# Mutations in a minibinder against a scytalone dehydratase-like protein

The target is a scytalone dehydratase-like domain-containing protein from the *Colletotrichum gloeosporioides* species complex.

Target sequence: MAATLPYHDYVALSGLVPDWVDSYDSKACVTLLHDWNRLKTILAPKLTVDYSSIGGPKHEEMAAEDFVAVISGPEMFGDASLGTQHLIGASKWERIDEDKVIGHYQMRSTSVRLTGANSGEEKVEADRRVVLMQSYVKADGKWKLAGLKPMGR

Starting minibinder: RRPEDLTPDELIRDLEALLREPPGEQWDEIREHAVVARALLEAGTLTPEQRRRAQAAFDDASVFLRQFG

Folding the sequences together gives this model.
């Protein structure tokens, strides 16, 4: 008999997923910006970052501070002229043990920029779809994001 | 050699070459070169041709890199 995820854990985890992606997202030409400090509170101190199945980096044990420093760079998401949106589909939760779960969800992300010829128009730079397997651990009564793993094409 | 130790022409050439190769383990190297390319663009010391190439390469690198956020 498989253990079910208690409702209070489901509620907490379901809130973390949008908080995670909203920490990245911004709207170009508006005052709403990224929230890198919130991202730091969502992350476990050490992360497994495994983008290898889609041709990206793999770090078995990356400090959360280093991850945020990378993500917040202007070559990544730290460009104020860039607008992004990460939409998360319905989540399926796989319980590993009392303090560890894997979230399975689809994500669609877009990046847009205002065009130089017309300030009222946006140019789509990227529009991606990916399936995620992300690890969460519970420490001191709080769930934290501890692993990022997009799955292959 | 670290990207910050390259001349602007070397940096631009290397970043362009990295972007033509299959991605894989090159993500970190592409990001490191993109960081330096941004710094060169901000410093305002590039010739017009260097600036054009560096800007195009930085833009392409950034689109690629953001796939892994």
């Amino acid at each position: 008999m498989a253990a079910t995820l208690p409702y209070h854990d489901y509620v907490a985890l379901s809130g973390l997923v949008p908080d995670w992606v909203d920490s990245y997202d911004s709207k170009a030409c508006v005052t709403l910006l990224h929230d890198w400090n919130r991202l730091k509170t969502i992350l476990a101190p050490k992360l497994t970052v495994d983008y290898s199945s889609i041709g990206g980096p793999k770090h078995e044990e990356m400090a959360a501070e280093d991850f945020v420093a990378v993500i917040s760079g202007p070559e990544m998401f730290g460009d104020a002229s860039l607008g992004t949106q990460h939409l998360i589909g319905a989540s399926k939760w796989e319980r590993i043990d009392e303090d560890k779960v894997i979230g399975h969800y689809q994500m669609r992300s877009t990046s847009v920029r205002l065009t130089g010829a017309n300030s009222g128009e946006e140019k789509v730079e990227a529009d991606r779809r990916v399936v995620l397997m992300q690890s969460y651990v519970k420490a001191d009564g709080k769930w934290k994001l501890a692993g990022l793993k997009p799955m292959g094409r | 050699r670290r990207p910050e130790d390259l001349t602007p022409d070397e940096l631009i050439r290397d970043l362009e070459a990295l972007l033509r190769e299959p991605p894989g383990e090159q993500w970190d190297e592409i990001r490191e070169h993109a960081v330096v390319a941004r710094a060169l663009l901000e410093a305002g010391t590039l010739t017009p041709e260097q600036r054009r190439r560096a800007q195009a390469a930085f833009d392409d690198a950034s689109v690629f890199l953001r796939q892994f956020g």

All structures and binding effects described here were computed, and none were measured.

## R38E/L65S

R38E/L65S scored far below the starting design. In the binder, R38 on helix 2 had rested against target P74, and L65 on helix 3 against target E75 and M76. The variant could not be placed reliably on the target. Serine offers little of leucine's nonpolar surface, and glutamate brought a negative charge toward an acidic stretch, so either mutation could have been responsible.

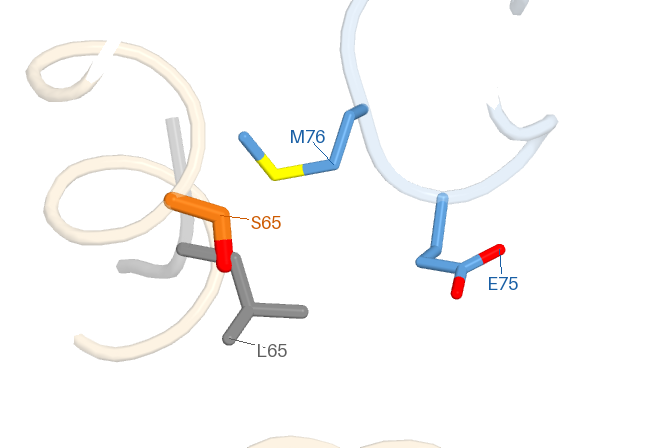
L65S is shown with target E75 and M76; in close-ups the old side chain is gray, the new one orange and the target's residues blue. These views use one predicted model apiece and draw its polar contacts as dashes; the text follows the consensus of the predictions, so the two can differ.

## R66W/F68H

R66W/F68H came out far behind the starting design in the prediction. R66, on helix 3, had lain against target M76, F77 and L82, hydrogen-bonded to the M76 backbone and formed a salt bridge with target E125. F68, in the C-terminal tail, had contacted target Y51 and I54 through P57. No dependable complex emerged. Tryptophan may have been too bulky, or histidine too polar for a phenyl ring's site.

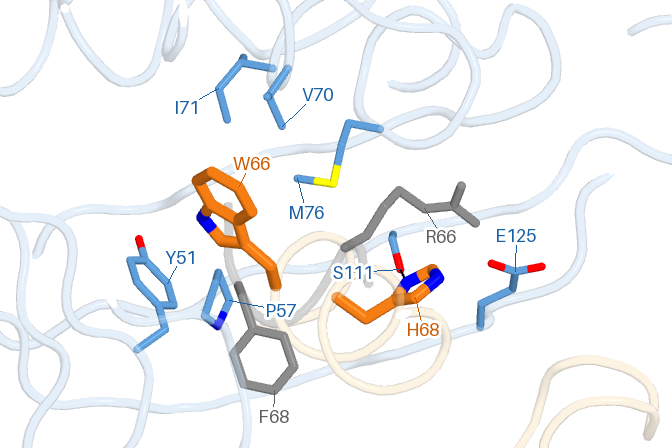
R66W and F68H are shown with target residues including Y51, P57, M76 and E125.

## R66P/G69D

R66P/G69D was also predicted to diminish binding sharply, and its position on the target was uncertain. Proline cannot reproduce arginine's polar contacts and tends to disrupt helices. The binder's terminal G69 had made a backbone hydrogen bond to target Y24, and aspartate added bulk and charge there. The two effects could not be separated.

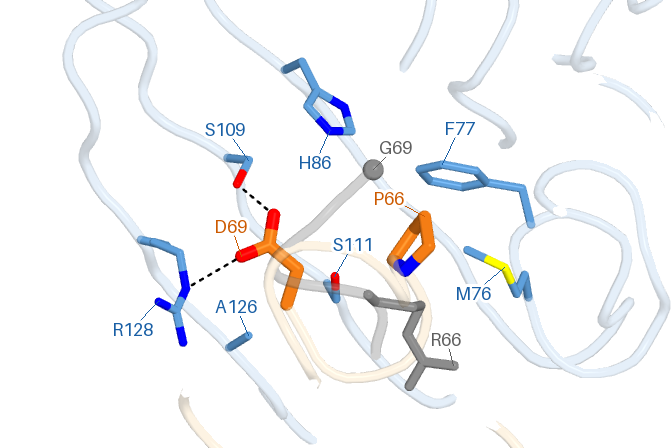
R66P and G69D are shown with target residues including M76, F77, H86 and R128.

## V35I/V63I

V35I/V63I outperformed the starting design in silico and became the current lead. Position 35 on helix 2 still contacted target E75, and position 63 on helix 3 still contacted target E125. With the partners unchanged, a plausible explanation is that isoleucine's extra carbon fitted more closely against the nonpolar stems of these glutamates. Either mutation or both may have contributed.

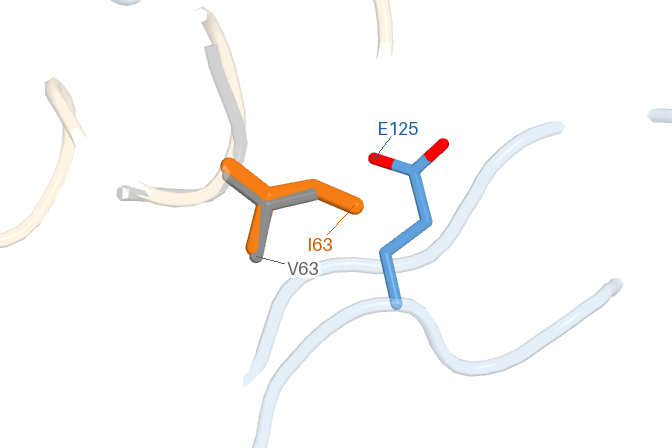
V63I is shown beside target E125.

## P22K/L65A

P22K/L65A scored below the current lead. Binder position 22, in a loop, had no persistent target contact as either residue. L65 had sat against target E75, whereas alanine only grazed E75 and M76. Although binder S62 gained contact with E75, the shorter side chain at 65 probably left the surface less well covered. An indirect effect of losing the loop's proline was also possible.

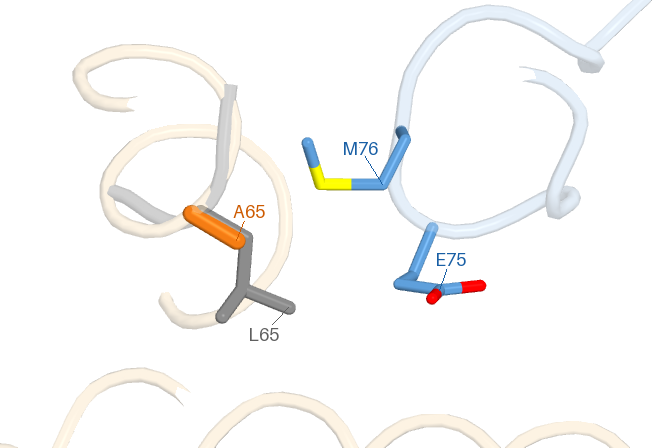
L65A is shown with target E75 and M76.

## R38S/F68H

R38S/F68H underperformed the current lead by a wide margin in silico. In the lead's model, binder R38 touched target P74 and formed a salt bridge with target D79, while F68 nestled among target V49, Y51, P57, F67, V70 and M76. The variant had no trustworthy binding arrangement. Those largely hydrophobic surroundings would be expected to suit histidine poorly, though serine also gave up most of the reach at 38.

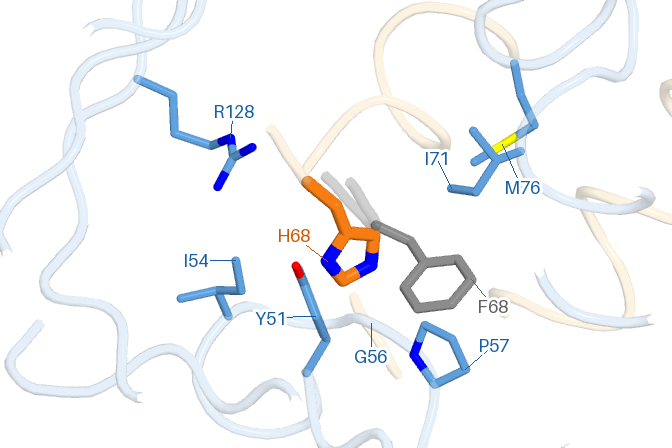
F68H, laid onto the earlier design's pose, is shown with target residues including Y51, I54, P57 and M76.

## A34S/I35T

A34S/I35T was expected to hurt binding greatly. Both positions lie on binder helix 2 near target E75. Residue 34 only brushed that glutamate before and after, while T35 replaced isoleucine's nonpolar contact with a hydrogen bond. That bond evidently did not offset the costs, which may have included poorer packing and a less stable helix, since serine and threonine favor helices less than the residues they replaced.

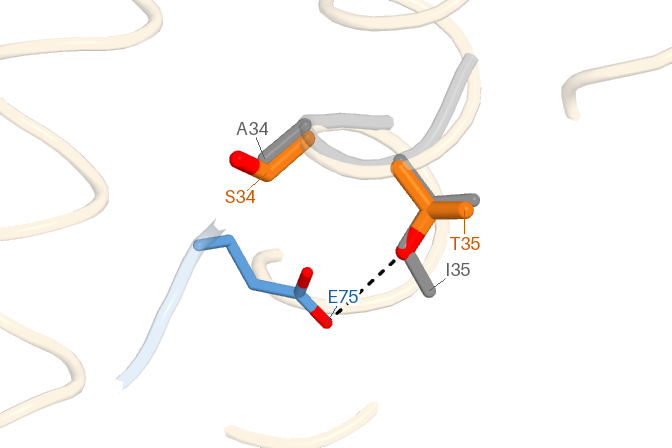
I35T and A34S are shown beside target E75.

## I35T/I63V

I35T/I63V came out behind the current lead in the prediction. T35 again hydrogen-bonded to target E75, and the restored V63 still touched target E125. Binder S62 gained contact with E75, but the salt bridges from binder R31 to E75 and from R38 to target D79 disappeared. Threonine may have competed with R31 for the carboxylate, although the reversion at 63 could also explain the decline.

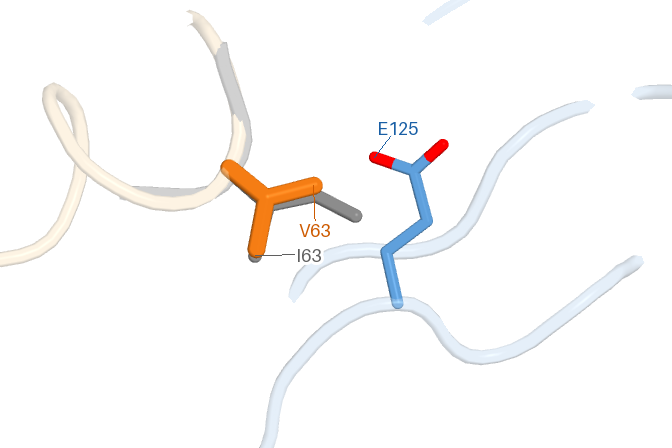
I63V is shown beside target E125.

## R31W/R66V

R31W/R66V scored about level with the current lead and was not carried forward. On helix 2, W31 kept arginine's contacts with target V70 and E75, replacing the E75 salt bridge with a hydrogen bond. V66 still touched target M76, F77 and L82. It lost the M76 hydrogen bond and E125 salt bridge, but also removed a positive charge from beside target R113.

Elsewhere, binder D59 engaged R113 while approaching the like-charged target D79, and binder R38 and S62 lost their polar bonds to D79 and E75. Gains and losses may have cancelled. The result suggested that nonpolar contact accounts for much of the value of position 66.

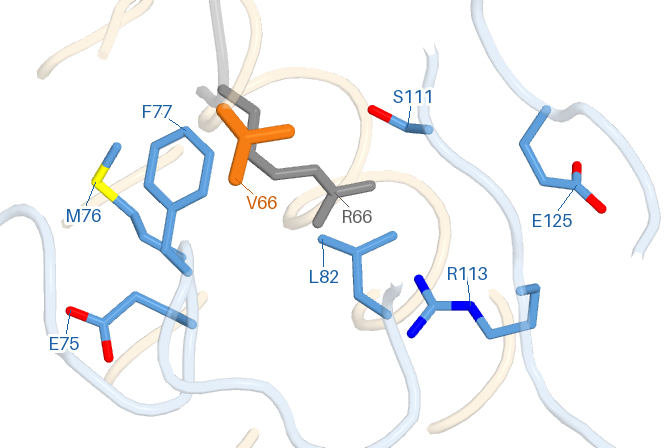
R66V is shown with target residues including M76, F77, L82, R113 and E125.

## L65I/R66P

L65I/R66P was predicted to diminish binding severely, and the model gave no convincing complex. Binder L65 had touched target E75, and R66 had reached the target's M76, F77 and L82 patch. Because a variant carrying valine at 66 had held level, proline's distortion of the helix seemed a likelier cause than the loss of arginine. Isoleucine's branching close to the backbone may have added to the strain.

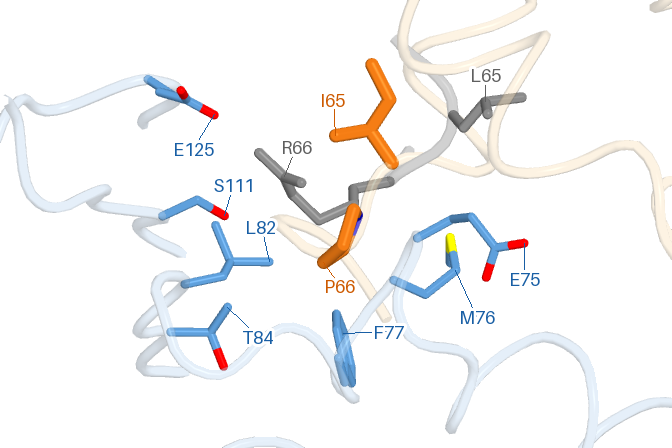
R66P and L65I are shown with target residues including E75, M76, F77 and L82.

## R31E/F68S

R31E/F68S scored far below the current lead, with no well-defined placement on the target. Binder R31 had paired with target E75, so glutamate put a like charge where an opposite one had been. Serine removed the ring that had occupied the site around target Y51, P57 and M76. Both were plausible liabilities.

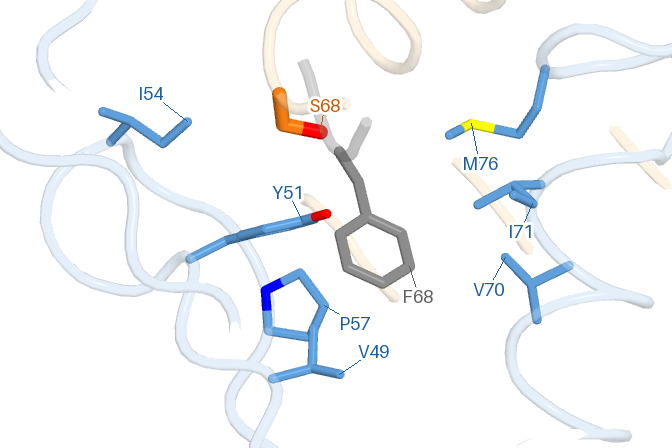
F68S is shown with target residues including Y51, P57, V70 and M76.

## R31H/A34S

R31H/A34S underperformed the current lead in silico. H31 still touched target V70 and E75, but offered E75 a hydrogen bond in place of a salt bridge. S34 remained at the fringe of E75, and binder R38 lost its salt bridge to target D79. Weaker charge pairing could account for the result, as could serine's effect on the helix.

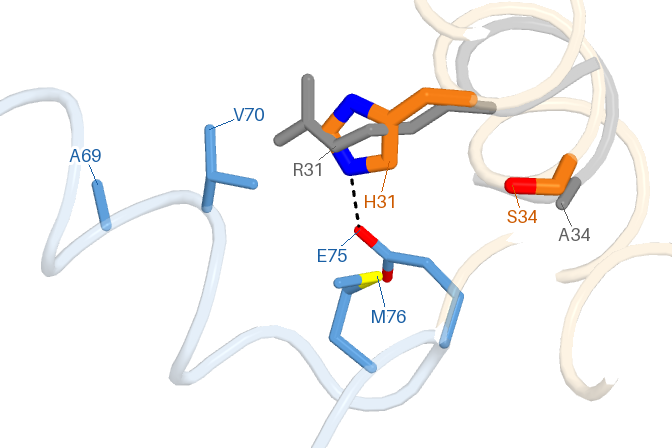
R31H and A34S are shown with target A69, V70, E75 and M76.

## P23T/R38Y

P23T/R38Y came out far ahead in the prediction and became the current lead, retaining V35I/V63I. Binder loop position 23 had no lasting target contact before or after. Y38 kept the contact with target P74 and gave up the D79 salt bridge. Elsewhere, binder W27 and D28 gained a contact and a hydrogen bond, respectively, with target H59, and S62 settled against target E75.

Aromatic rings often stack well on proline, which may favor Y38. Replacing P23 may also have let the start of helix 2 shift toward H59. Neither mutation was tested alone.

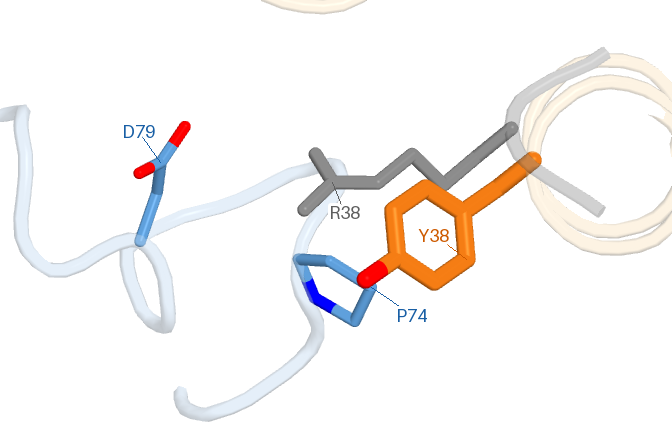
R38Y is shown with target P74 and D79.

## W27Y/T47S

W27Y/T47S was expected to hurt binding relative to the new lead. W27, on helix 2, had spanned target P57, H59, V70 and M76, whereas tyrosine reached only P57. Binder D28 lost its bond to H59, and the tail's backbone hydrogen bonds rearranged. Binder loop position 47 stayed clear of the target, so the smaller ring at 27 was the likelier cause.

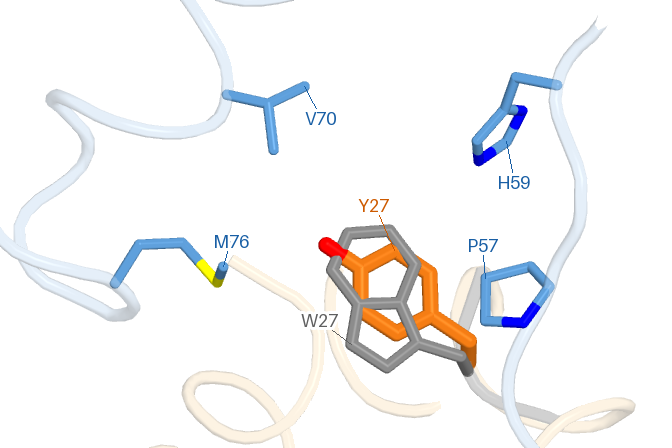
W27Y is shown with target P57, H59, V70 and M76.

## R31Y/Q67L

R31Y/Q67L scored below the current lead. Y31 preserved contact with target V70 and E75 but exchanged the salt bridge for a hydrogen bond, and binder I35 lost contact with E75. At the end of helix 3, Q67 had only skimmed target Y51, I54 and R128, while L67 bonded to R128 through its backbone. The poorer engagement of E75 may have outweighed that gain.

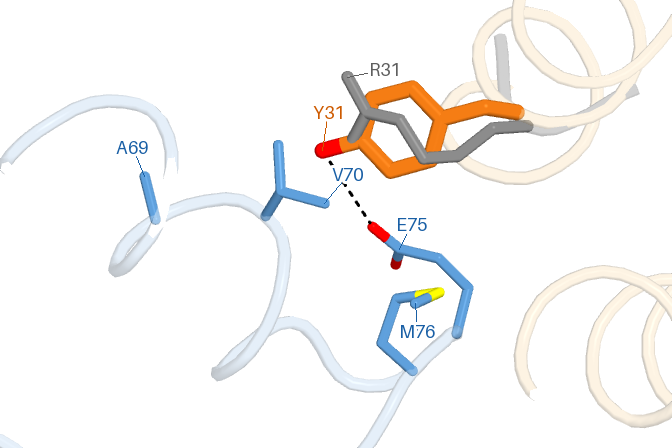
R31Y is shown with target A69, V70, E75 and M76.

## E25R/R31E

E25R/R31E was predicted to diminish binding. Position 25 on binder helix 2 made no sustained target contact either way. E31 still touched target E75 but no longer reached V70, and the salt bridge gave way to neighboring negative charges. That repulsion was the most direct explanation, despite a new contact between binder F58 and target P74.

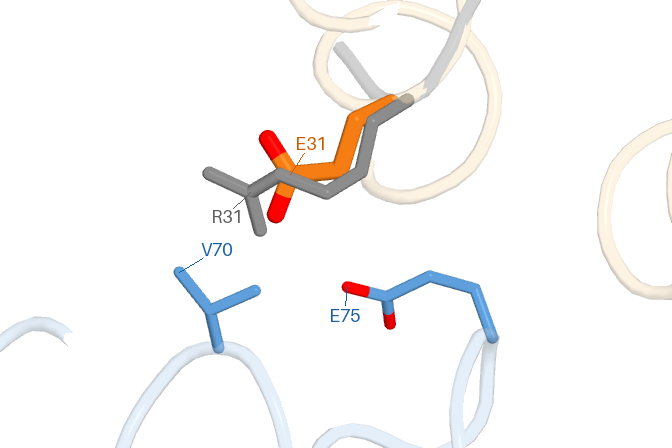
R31E is shown with target V70 and E75.

## G24N/F68I

G24N/F68I came out behind the current lead in the prediction. At the start of binder helix 2, G24 had formed a hydrogen bond between its backbone and that of target G55, which N24 merely touched. I68 kept target Y51, G56 and P57 but lost I54 and G55. Binder G69 gained a backbone bond to target H86, while W27 and D28 lost hold of target H59. Asparagine may have crowded the backbone approach, or isoleucine may have filled the ring's site incompletely.

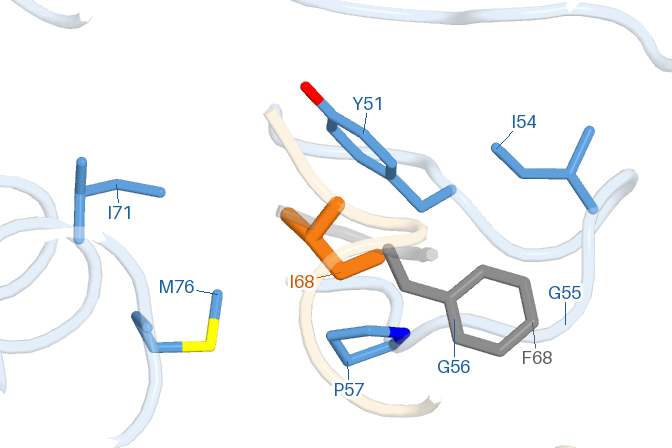
F68I is shown with target residues including Y51, I54, G55, G56 and P57.

## The final design

The best design carried P23T/V35I/R38Y/V63I. It scored far above the starting design, and its interface was predicted with confidence.

Final minibinder: RRPEDLTPDELIRDLEALLREPTGEQWDEIREHAIVAYALLEAGTLTPEQRRRAQAAFDDASIFLRQFG

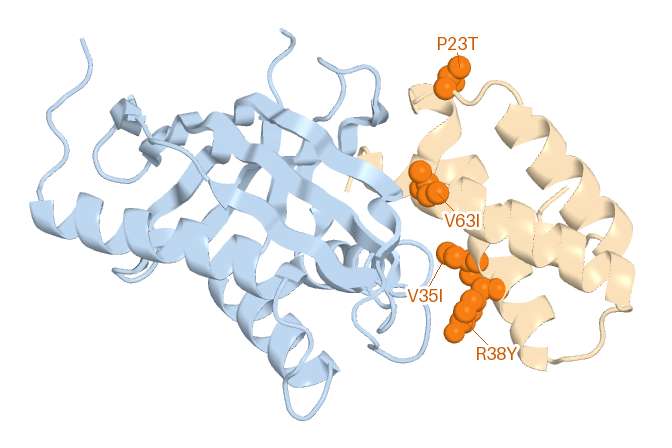
The final complex is shown with the target in pale blue, the binder in pale orange and the side chains that differ from the start as orange spheres.

## What the target wants from a binder

Because mutations came in pairs, preferences at single positions remain inferences. The predictions favored close coverage of the target's P74 to F77 loop. Binder R31 supplied a positive charge for E75, while I35, F58, S62 and L65 surrounded that glutamate, and Y38 met P74. Nonpolar side chains at 35 and 65 accompanied the better results, as did isoleucine at 63 beside target E125.

Large aromatic residues were favored at binder positions 27 and 68: tryptophan across target P57, H59, V70 and M76, and phenylalanine between Y51 and the I54 to P57 stretch. Binder G24 and D28 added hydrogen bonds to target G55 and H59. Position 66 appeared to need a side chain that could contact target M76, F77 and L82, with arginine retained and valine tolerated alongside R31W.

The predictions weighed against proline at 66, histidine or serine at 68, a smaller ring at 27, small residues at 65 and an acid at 31. Variants that traded the packing of I35 or the salt bridge of R31 for a hydrogen bond to target E75 never came out ahead.